# Reading a nanobody interface on a biotin carboxyl carrier protein

The starting design is a 113-residue nanobody that sits against strands and loops of its target, the biotin carboxyl carrier protein of acetyl-CoA carboxylase from a Candidatus Bathyarchaeota archaeon. All structures and binding effects here are computed predictions, not laboratory measurements.

Target: MVYTGVTSPTAAVPARTSRTAIEVVEGAVTAPMTGKIVSVKVKKGDEVKEGQVVCVLEAMKMENEITAPRSGRIKEIRVSEGTAVNEGEILLVIG

Starting binder: QVQLQESGGGLVQPGGSLRLSCAASGTDVERHILGWYRQAPGKERELVASINRSGKTNYAESVEGRFTISRDNVKNTLYLQMNSLKPEDTAMYYCRDFTNRSWGQGTQVTVSS

Predicted structure:
Amino acid sequence: MVYTGVTSPTAAVPARTSRTAIEVVEGAVTAPMTGKIVSVKVKKGDEVKEGQVVCVLEAMKMENEITAPRSGRIKEIRVSEGTAVNEGEILLVIG
Amino acid sequence: QVQLQESGGGLVQPGGSLRLSCAASGTDVERHILGWYRQAPGKERELVASINRSGKTNYAESVEGRFTISRDNVKNTLYLQMNSLKPEDTAMYYCRDFTNRSWGQGTQVTVSS
């Protein structure tokens, strides 16, 4: 088998009981890397615009602004300041 | 779909320089969190340099002062300028886009007399 070492899919696994599966939630904003949440800039019910900073993640010895990938209303927030997260973990959901 | 294509690797003598490029397609890298990893034979892949959305950078201690990460938003390309190369820098170098969790295929750097 010959391949080029292409993209590695991220697996986040809290929701499935029969086998390990990637949790897929429409409108989810996921952690781009393992790190710690420094701040959450939004709250449930807020309207956000595409590109708006919604939280800040500390990783690689720097702060990393995480932006909304789409406009919408915040339906759920799963993290708070100080929360440790893994790559691919859902941080919040935009409706 | 996002694709990352590295280039610029090769064989170089100790003390020499190389510039690695990572051309991105399917996405703009301007606001992305990006990095370079390397993997020497028998070792784990390690982060060499990273750059965040605002342009702040971070480097592994072993390369600080010798390597410079940068991006060119017009060319949609991430760079790693590698100066004062040492045999211990020999590795496969990979581009990483953290924002969309993509990897490039890698480019080999060999530092040898």
């Amino acid at each position: 088998m010959v391949y080029t070492g292409v993209t590695s899919p991220t697996a986040a696994v809290p929701a499935r009981t029969s086998r390990t599966a990637i949790e897929v939630v429409e409108g989810a904003v996921t952690a781009p890397m393992t790190g710690k949440i420094v701040s959450v800039k939004v709250k449930k019910g807020d309207e956000v615009k595409e590109g708006q900073v919604v939280c800040v993640l500390e990783a690689m010895k720097m702060e990393n602004e995480i932006t909304a990938p789409r406009s919408g209303r915040i339906k759920e927030i799963r993290v708070s300041e100080g929360t440790a997260v893994n790559e691919g973990e859902i941080l919040l959901v935009i409706g | 779909q996002v694709q990352l294509q590295e280039s610029g690797g090769g064989l170089v003598q100790p003390g020499g320089s190389l510039r690695l490029s990572c051309a991105a397609s399917g996405t703009d890298v301007e606001r992305h969190i990006l990095g370079w990893y390397r993997q020497a034979p028998g070792k784990e892949r390690e982060l060499v340099a990273s750059i965040n959305r605002s342009g702040k950078t971070n480097y592994a201690e072993s390369v600080e002062g010798r390597f410079t990460i940068s991006r060119d938003n017009v060319k949609n390309t991430l760079y790693l300028q590698m100066n004062s190369l040492k045999p211990e820098d020999t590795a496969m170098y990979y581009c990483r886009d953290f924002t969309n969790r993509s990897w490039g295929q890698g480019t080999q750097v060999t530092v040898s007399s």

Numbering is sequential along each chain, with no antibody scheme. The binder's CDR2 lies along target residues Met60 to Thr67, with framework Leu47 against Met60. Its CDR1 meets target Met33 and Asn64, and its CDR3 reaches Thr30, Ala31, Met33, Met60 and Glu87.

Each design modifies the template, the best binder so far, and its substitutions carry forward only if it becomes the template. Substituted residues are always the binder's, and the partners they touch are the target's.

## Around the target's methionines

Design 1 combines p.Ile33His, p.Arg53Gln and p.Asn58Tyr. Ile33 packs against Met33 and Asn64, Arg53 forms a salt bridge with Glu65 and touches Thr67, and Asn58 hydrogen-bonds to the Met60 backbone and touches Lys61. The substitutions render the binder far less potent in prediction. The pose shifts: His33 hydrogen-bonds to Asn64, Gln53 to the Glu65 backbone, and Tyr58 meets Met60 and Met62. These contacts apparently cannot offset losing the salt bridge and packing elsewhere.

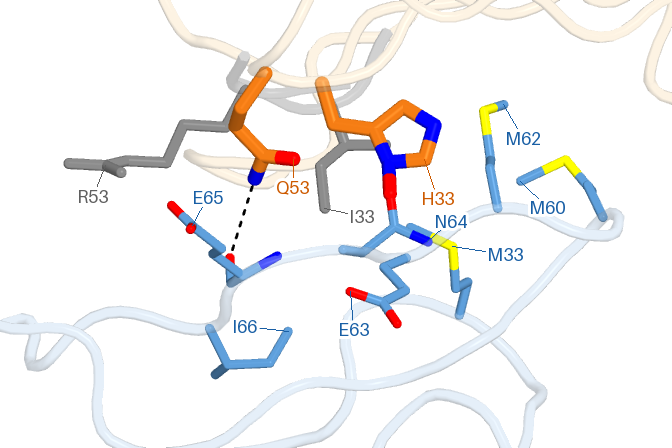
The p.Ile33His and p.Arg53Gln sites near target Met33, Asn64 and Glu65, with old side chains gray, new ones orange and target residues blue. Dashes in these pictures mark polar contacts in a single prediction; the description keeps to bonds found in a majority of the models.

Design 2 carries p.Arg96Thr, p.Phe98Ser and p.Ser102Leu. Arg96 forms a salt bridge with Glu87, Phe98 rests on Met33 and Met60, and Ser102 has no stable partner. The change is predicted to hurt binding badly. No reliable pose emerges, plausibly because a charge pair and an aromatic contact disappear together.

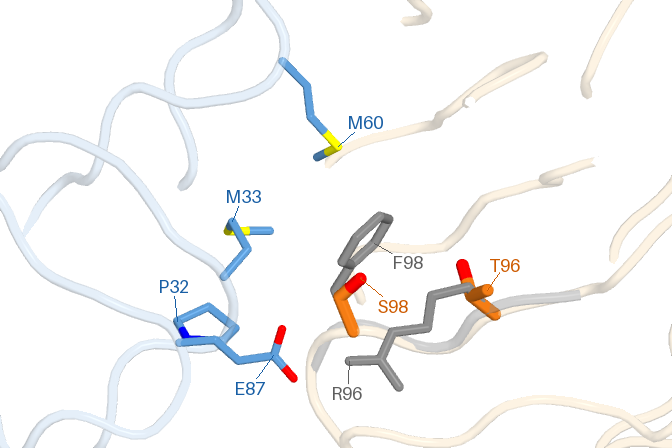
An overlay of p.Phe98Ser and p.Arg96Thr near target Met33, Met60 and Glu87.

Design 3 revisits two of those sites with p.Phe98Val and p.Ser102Thr. One would expect this variant to bind much more weakly than the template. Val98 touches Pro32 and Met33, while Thr102 stays unengaged. Valine may cover this hydrophobic patch less fully than a ring.

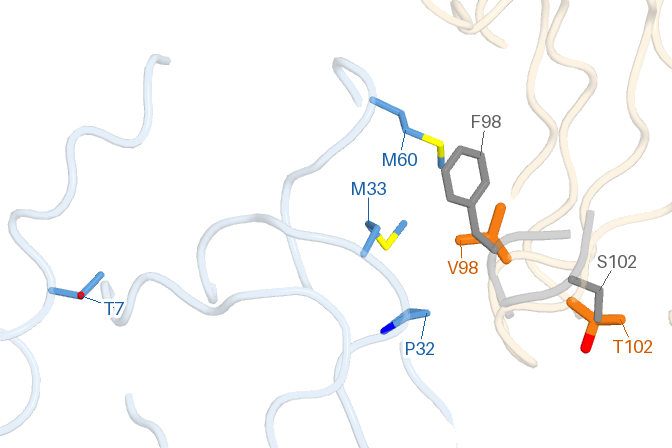
The p.Phe98Val and p.Ser102Thr sites with target Pro32, Met33 and Met60.

Design 4 introduces p.Asn52Ala, p.Arg53Ile and p.Phe98Asn. Besides the Glu65 bridge and the methionine packing, this involves Asn52, which lies against Met62 and hydrogen-bonds to the Glu63 backbone. The set renders the modelled binder far less potent. Its placement is uncertain, perhaps because three contacting side chains change character at once.

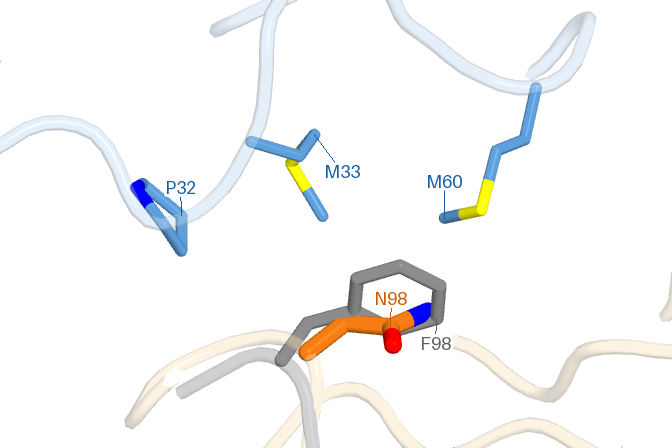
An overlay of p.Phe98Asn near target Pro32, Met33 and Met60.

Design 5 joins p.Ser50Asp, at a serine touching Met60, with p.Asn52Val and p.Phe98Gly at the sites facing Met62 and Met33. The change hurts predicted binding severely, leaving no dependable pose. A carboxylate beside methionine and the missing ring are both plausible costs.

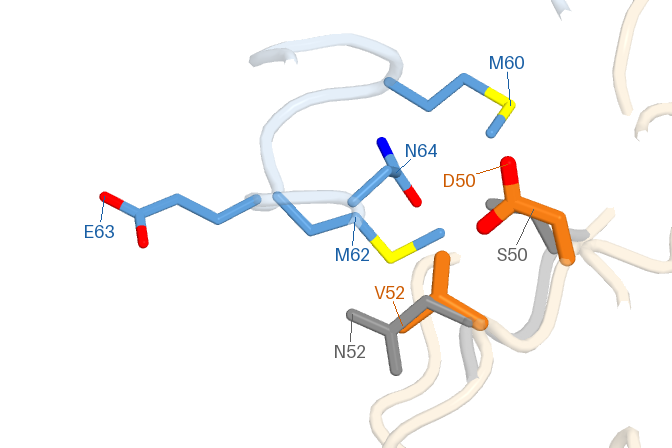
An overlay of p.Asn52Val and p.Ser50Asp near target Met60, Met62 and Glu63.

## CDR1 and the Thr30 to Pro32 edge

Design 6 pairs p.Ile33Asn, facing Met33 and Asn64, with p.Arg101Ser. Arg101 hydrogen-bonds to Thr30 and the Ala31 backbone and touches Glu87. One would expect much weaker binding from this variant. It has no convincing pose, and serine is probably too short to replace arginine's contacts.

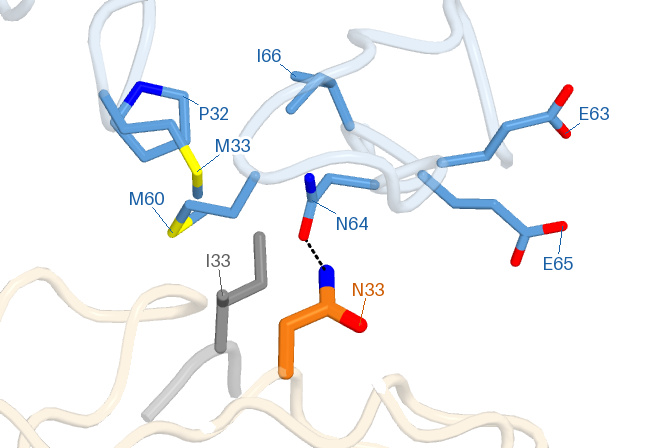
The p.Ile33Asn site near target Met33, Asn64 and Glu65.

Design 7 takes p.Ile33Asn and p.Arg101Tyr at those same sites, plus p.Asn58Gly at the hydrogen bond to Met60. Together they render the binder more potent in prediction, and this becomes the template. In a shifted pose, Asn33 hydrogen-bonds to the Glu65 backbone and Gly58 only grazes the methionines. Tyr101 hydrogen-bonds to the Thr30 backbone and lies against Thr30 and Pro32, while binder Ser50 and Phe98 stop packing against Met60. Aromatic rings pack well on proline, which may help, but no substitution is isolated. Design 6 shows that Asn33 alone guarantees nothing.

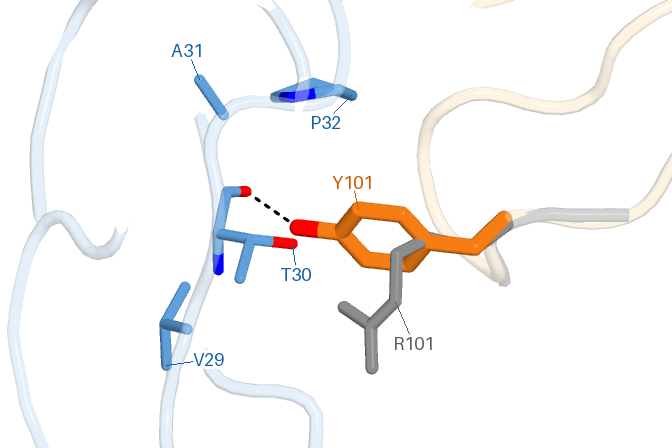
An overlay of p.Arg101Tyr near target Thr30, Ala31 and Pro32.

## The glutamates and their surroundings

Design 8 contains p.Tyr59His, p.Arg96Gly and p.Thr99Arg. Tyr59 grazes Met60, Arg96 pairs with Glu87, and Thr99 brushes Thr67. The change is computed to hurt binding greatly, and no trustworthy pose results. An arginine at 99 apparently cannot stand in for the one at 96.

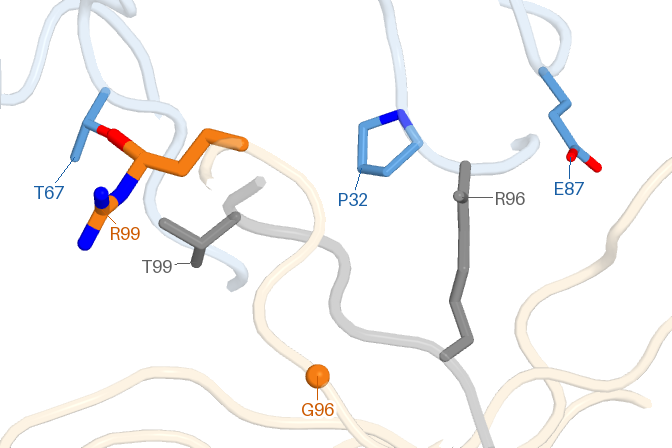
The p.Thr99Arg and p.Arg96Gly sites with target Thr67 and Glu87.

Design 9 applies p.Arg53Asn and p.Arg96Val to the partners of Glu65 and Glu87. One would expect it to bind far more weakly than the template. The pose moves, Asn53 hydrogen-bonds to Glu65, and Val96 has no lasting contact. One neutral hydrogen bond seems a poor exchange for two salt bridges.

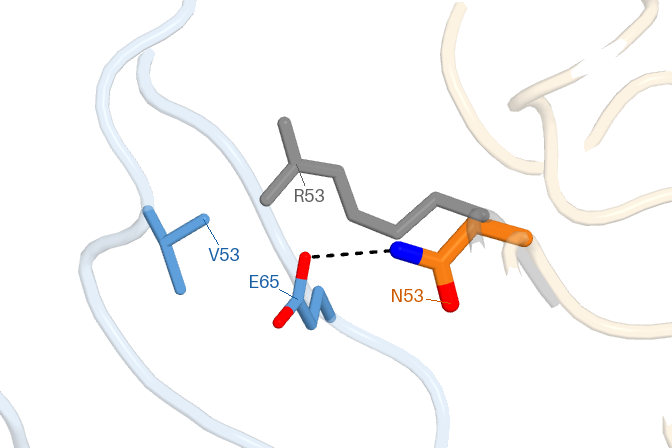
The p.Arg53Asn site with target Val53 and Glu65.

Design 10 makes p.Ser50Ile, p.Arg53Glu and p.Tyr101Ile. Ser50 now only skims Met60 and Met62, Arg53 holds Glu65, and Tyr101 covers Thr30 and Pro32. The trio is predicted to render the binder far less potent. No pose is well defined, and repulsion between Glu53 and target Glu65 may contribute.

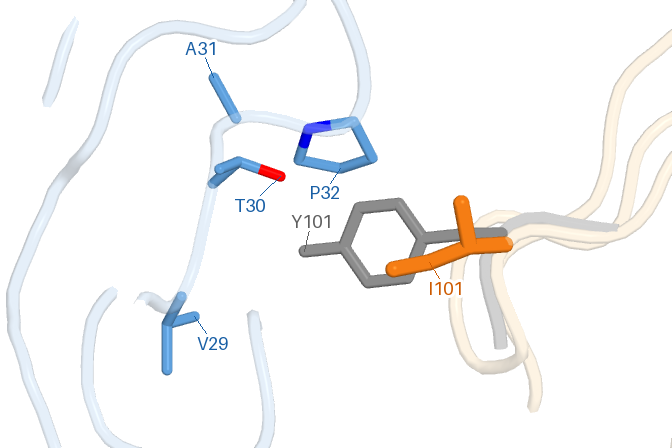
An overlay of p.Tyr101Ile near target Thr30 and Pro32.

Design 11 couples p.Gly58Val, at a glancing contact with Met60 and Met62, to p.Arg96Met opposite Glu87. The change hurts modelled binding sharply, with no reliable placement. Methionine offers length without charge, though valine could also crowd position 58.

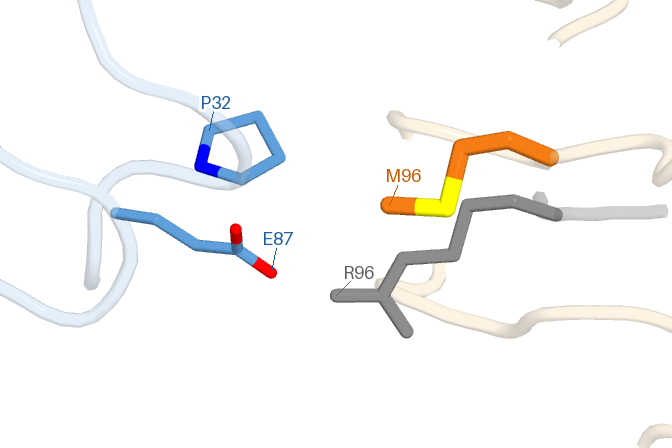
The p.Arg96Met site near target Pro32 and Glu87.

Design 12 brings p.Asn52Asp, p.Lys56Arg and p.Tyr101Ser. Asn52 and Lys56 both lie against Met62, and Tyr101 against Pro32. One would expect far weaker binding. The pose is unresolved, possibly because the ring is gone and Asp52 adds negative charge near target Glu63.

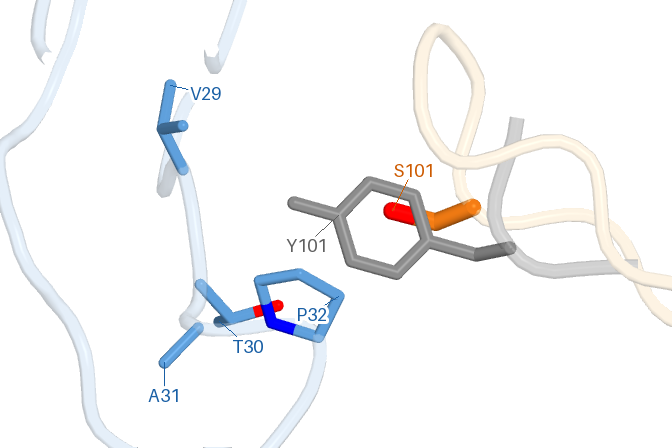
The p.Tyr101Ser site near target Thr30 and Pro32.

Design 13 combines p.Asn33Pro, p.Ser50Arg and p.Arg96Gln, at residues that respectively bond to the Glu65 backbone, skim the methionines and pair with Glu87. These render the binder much less potent in the model. The pose shifts, with Pro33 on Thr67, Arg50 bonding to Asn64 and the Glu63 backbone, and Gln96 to the Pro32 backbone. New salt bridges form elsewhere but apparently cannot replace those to Glu65 and Glu87.

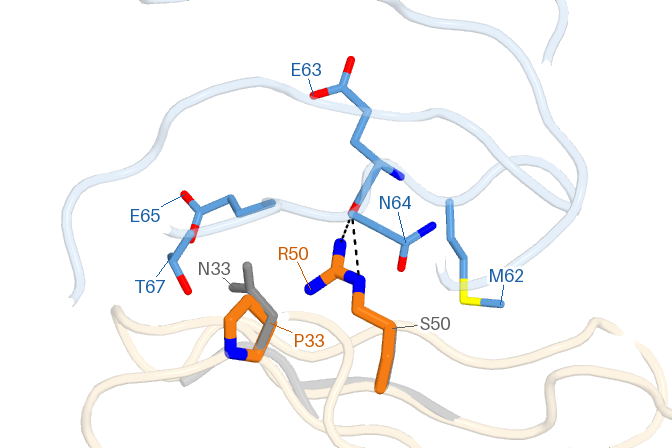
An overlay of p.Ser50Arg and p.Asn33Pro near target Glu63, Asn64, Glu65 and Thr67.

## The CDR2 flanks and CDR3 rings

Design 14 carries p.Ser50Gly and p.Tyr59Phe, both at light contacts with Met60. The change is predicted to help binding, and this becomes the template. Both sites remain marginal, but binder Asn33 gains packing against Asn64, and Arg96 adds a hydrogen bond to the Pro32 backbone. The benefit may be indirect, through slightly closer seating.

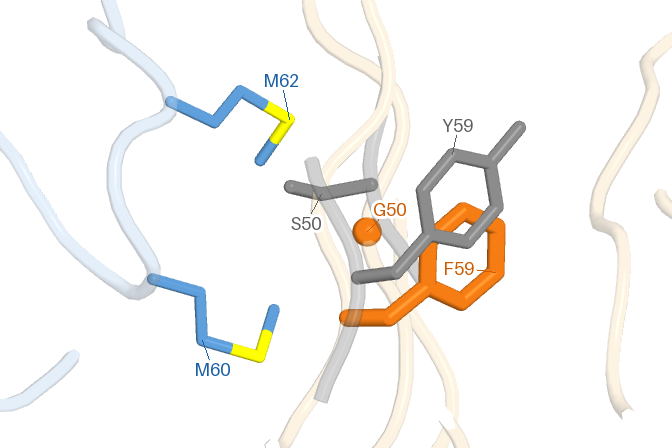
The p.Ser50Gly and p.Tyr59Phe sites near target Met60 and Met62.

Design 15 introduces p.Arg53Gly, p.Phe98Tyr and p.Tyr101Phe. Arg53 pairs with Glu65, Phe98 now rests on Pro32 and Met33, and Tyr101 bonds to the Thr30 backbone. One would expect much weaker binding than the template's. In the shifted pose Tyr98 keeps its packing, but Gly53 and Phe101 lack steady partners. The missing charge and hydroxyl are both suspects.

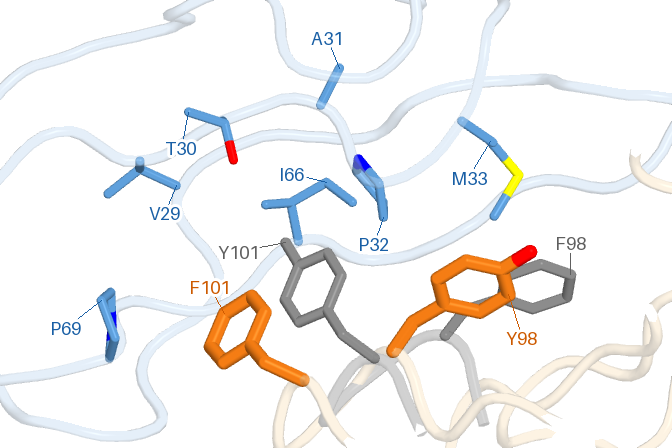
The p.Tyr101Phe and p.Phe98Tyr sites near target Thr30, Pro32 and Met33.

Design 16 uses p.Thr57Tyr, p.Thr99Val and p.Asn100Gly. The threonines brush Met62 and Thr67 respectively, and Asn100 has no regular partner. The substitutions render the binder far less potent in prediction, with no credible pose. Such slight contacts do not explain the loss.

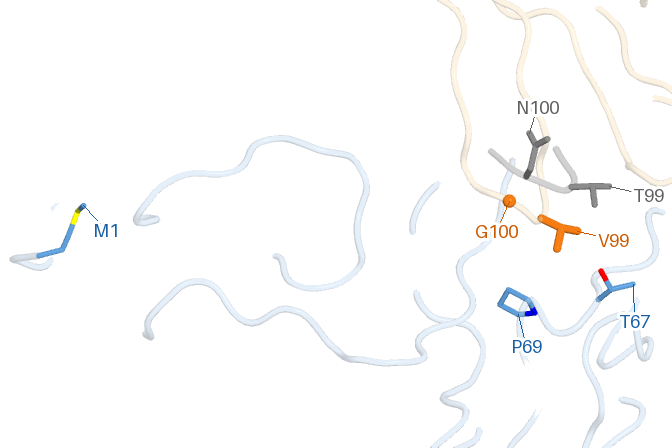
The p.Thr99Val and p.Asn100Gly sites with target Thr67 and Pro69.

Design 17 pairs p.Arg96Lys, at the link to Glu87 and the Pro32 backbone, with p.Phe98Tyr over Pro32 and Met33. The change hurts predicted binding heavily. Both new residues keep the same contacts, leaving the result unexplained.

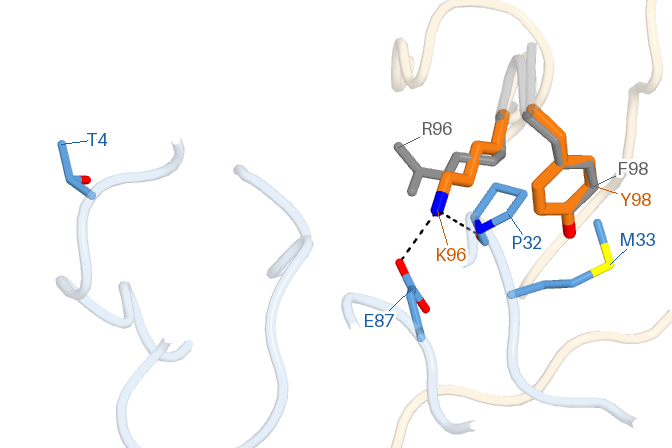
The p.Arg96Lys and p.Phe98Tyr sites near target Pro32, Met33 and Glu87.

Design 18 makes p.Phe59Leu, beside Met60, and p.Tyr101Leu, on Thr30 and Pro32. One would expect this variant to bind more weakly. Leu59 still grazes Met60 and Leu101 retains Pro32, but the Thr30 contacts vanish, as does binder Arg96's backbone hydrogen bond. Leucine seems to supply only part of what tyrosine does.

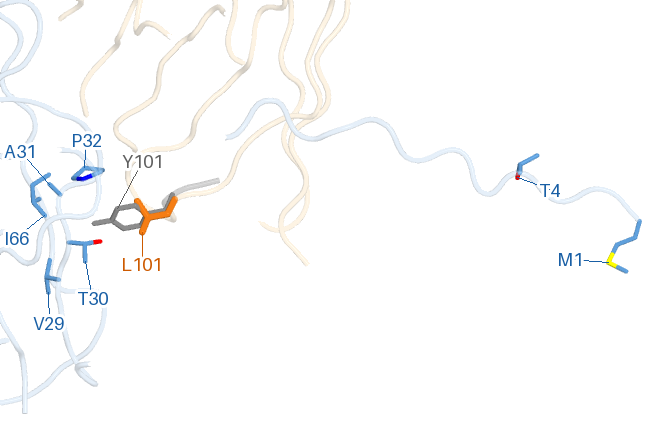
The p.Tyr101Leu site near target Thr30 and Pro32.

Design 19 combines p.Asn52Ser, p.Phe98Trp and p.Tyr101Glu, at residues contacting Met62 and Glu63, Pro32 and Met33, and Thr30 and Pro32, respectively. They render the modelled binder far less potent. Ser52 and Glu101 make only faint contact. Trp98 keeps the packing and bonds to the Pro32 backbone, while binder Arg96 loses both that bond and Glu87, perhaps displaced by the larger ring.

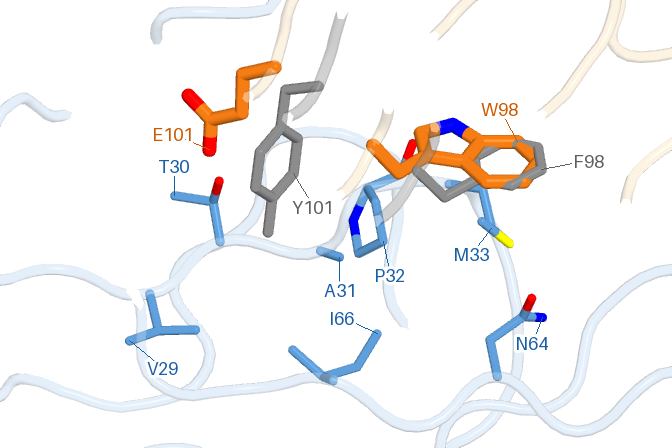
The p.Phe98Trp and p.Tyr101Glu sites near target Thr30, Pro32 and Met33.

## What the target asks of a binder

Design 14 is the best overall, with a confidently modelled interface and far better predicted binding than the start. It carries p.Ile33Asn, p.Ser50Gly, p.Asn58Gly, p.Tyr59Phe and p.Arg101Tyr.

Final binder: QVQLQESGGGLVQPGGSLRLSCAASGTDVERHNLGWYRQAPGKERELVAGINRSGKTGFAESVEGRFTISRDNVKNTLYLQMNSLKPEDTAMYYCRDFTNYSWGQGTQVTVSS

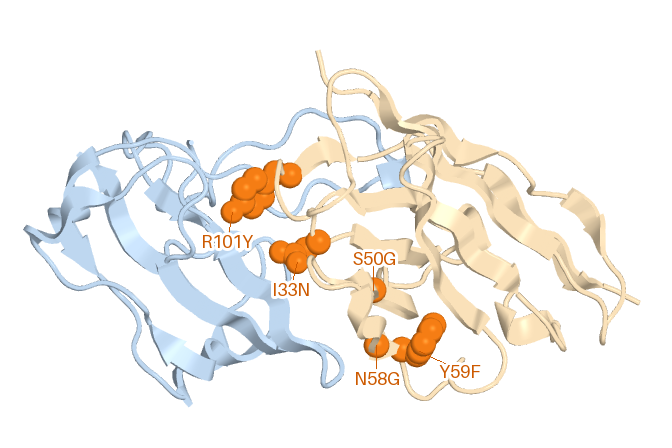
The final complex, with the target pale blue, the binder pale orange and side chains differing from the start as orange spheres.

Because every design changes several residues, preferences at single positions are inferences. The predictions favor binder arginines at 53 and 96, facing target Glu65 and Glu87. They favor binder Phe98 over target Pro32 and Met33, and Tyr101 for both packing on Pro32 and a hydrogen bond to the Thr30 backbone. Binder Asn33 and Asn52 supply small amides that bond to the target's Glu65 and Glu63 backbone, while binder Leu47 covers target Met60. Nearby, glycine at binder positions 50 and 58 and phenylalanine at 59 are compatible with the best fit.

The predictions argue against neutralizing or reversing either arginine's charge, replacing the CDR3 rings, or putting bulk or charge at binder position 50. Even conservative swaps, such as lysine at 96 together with tyrosine at 98, are disfavored.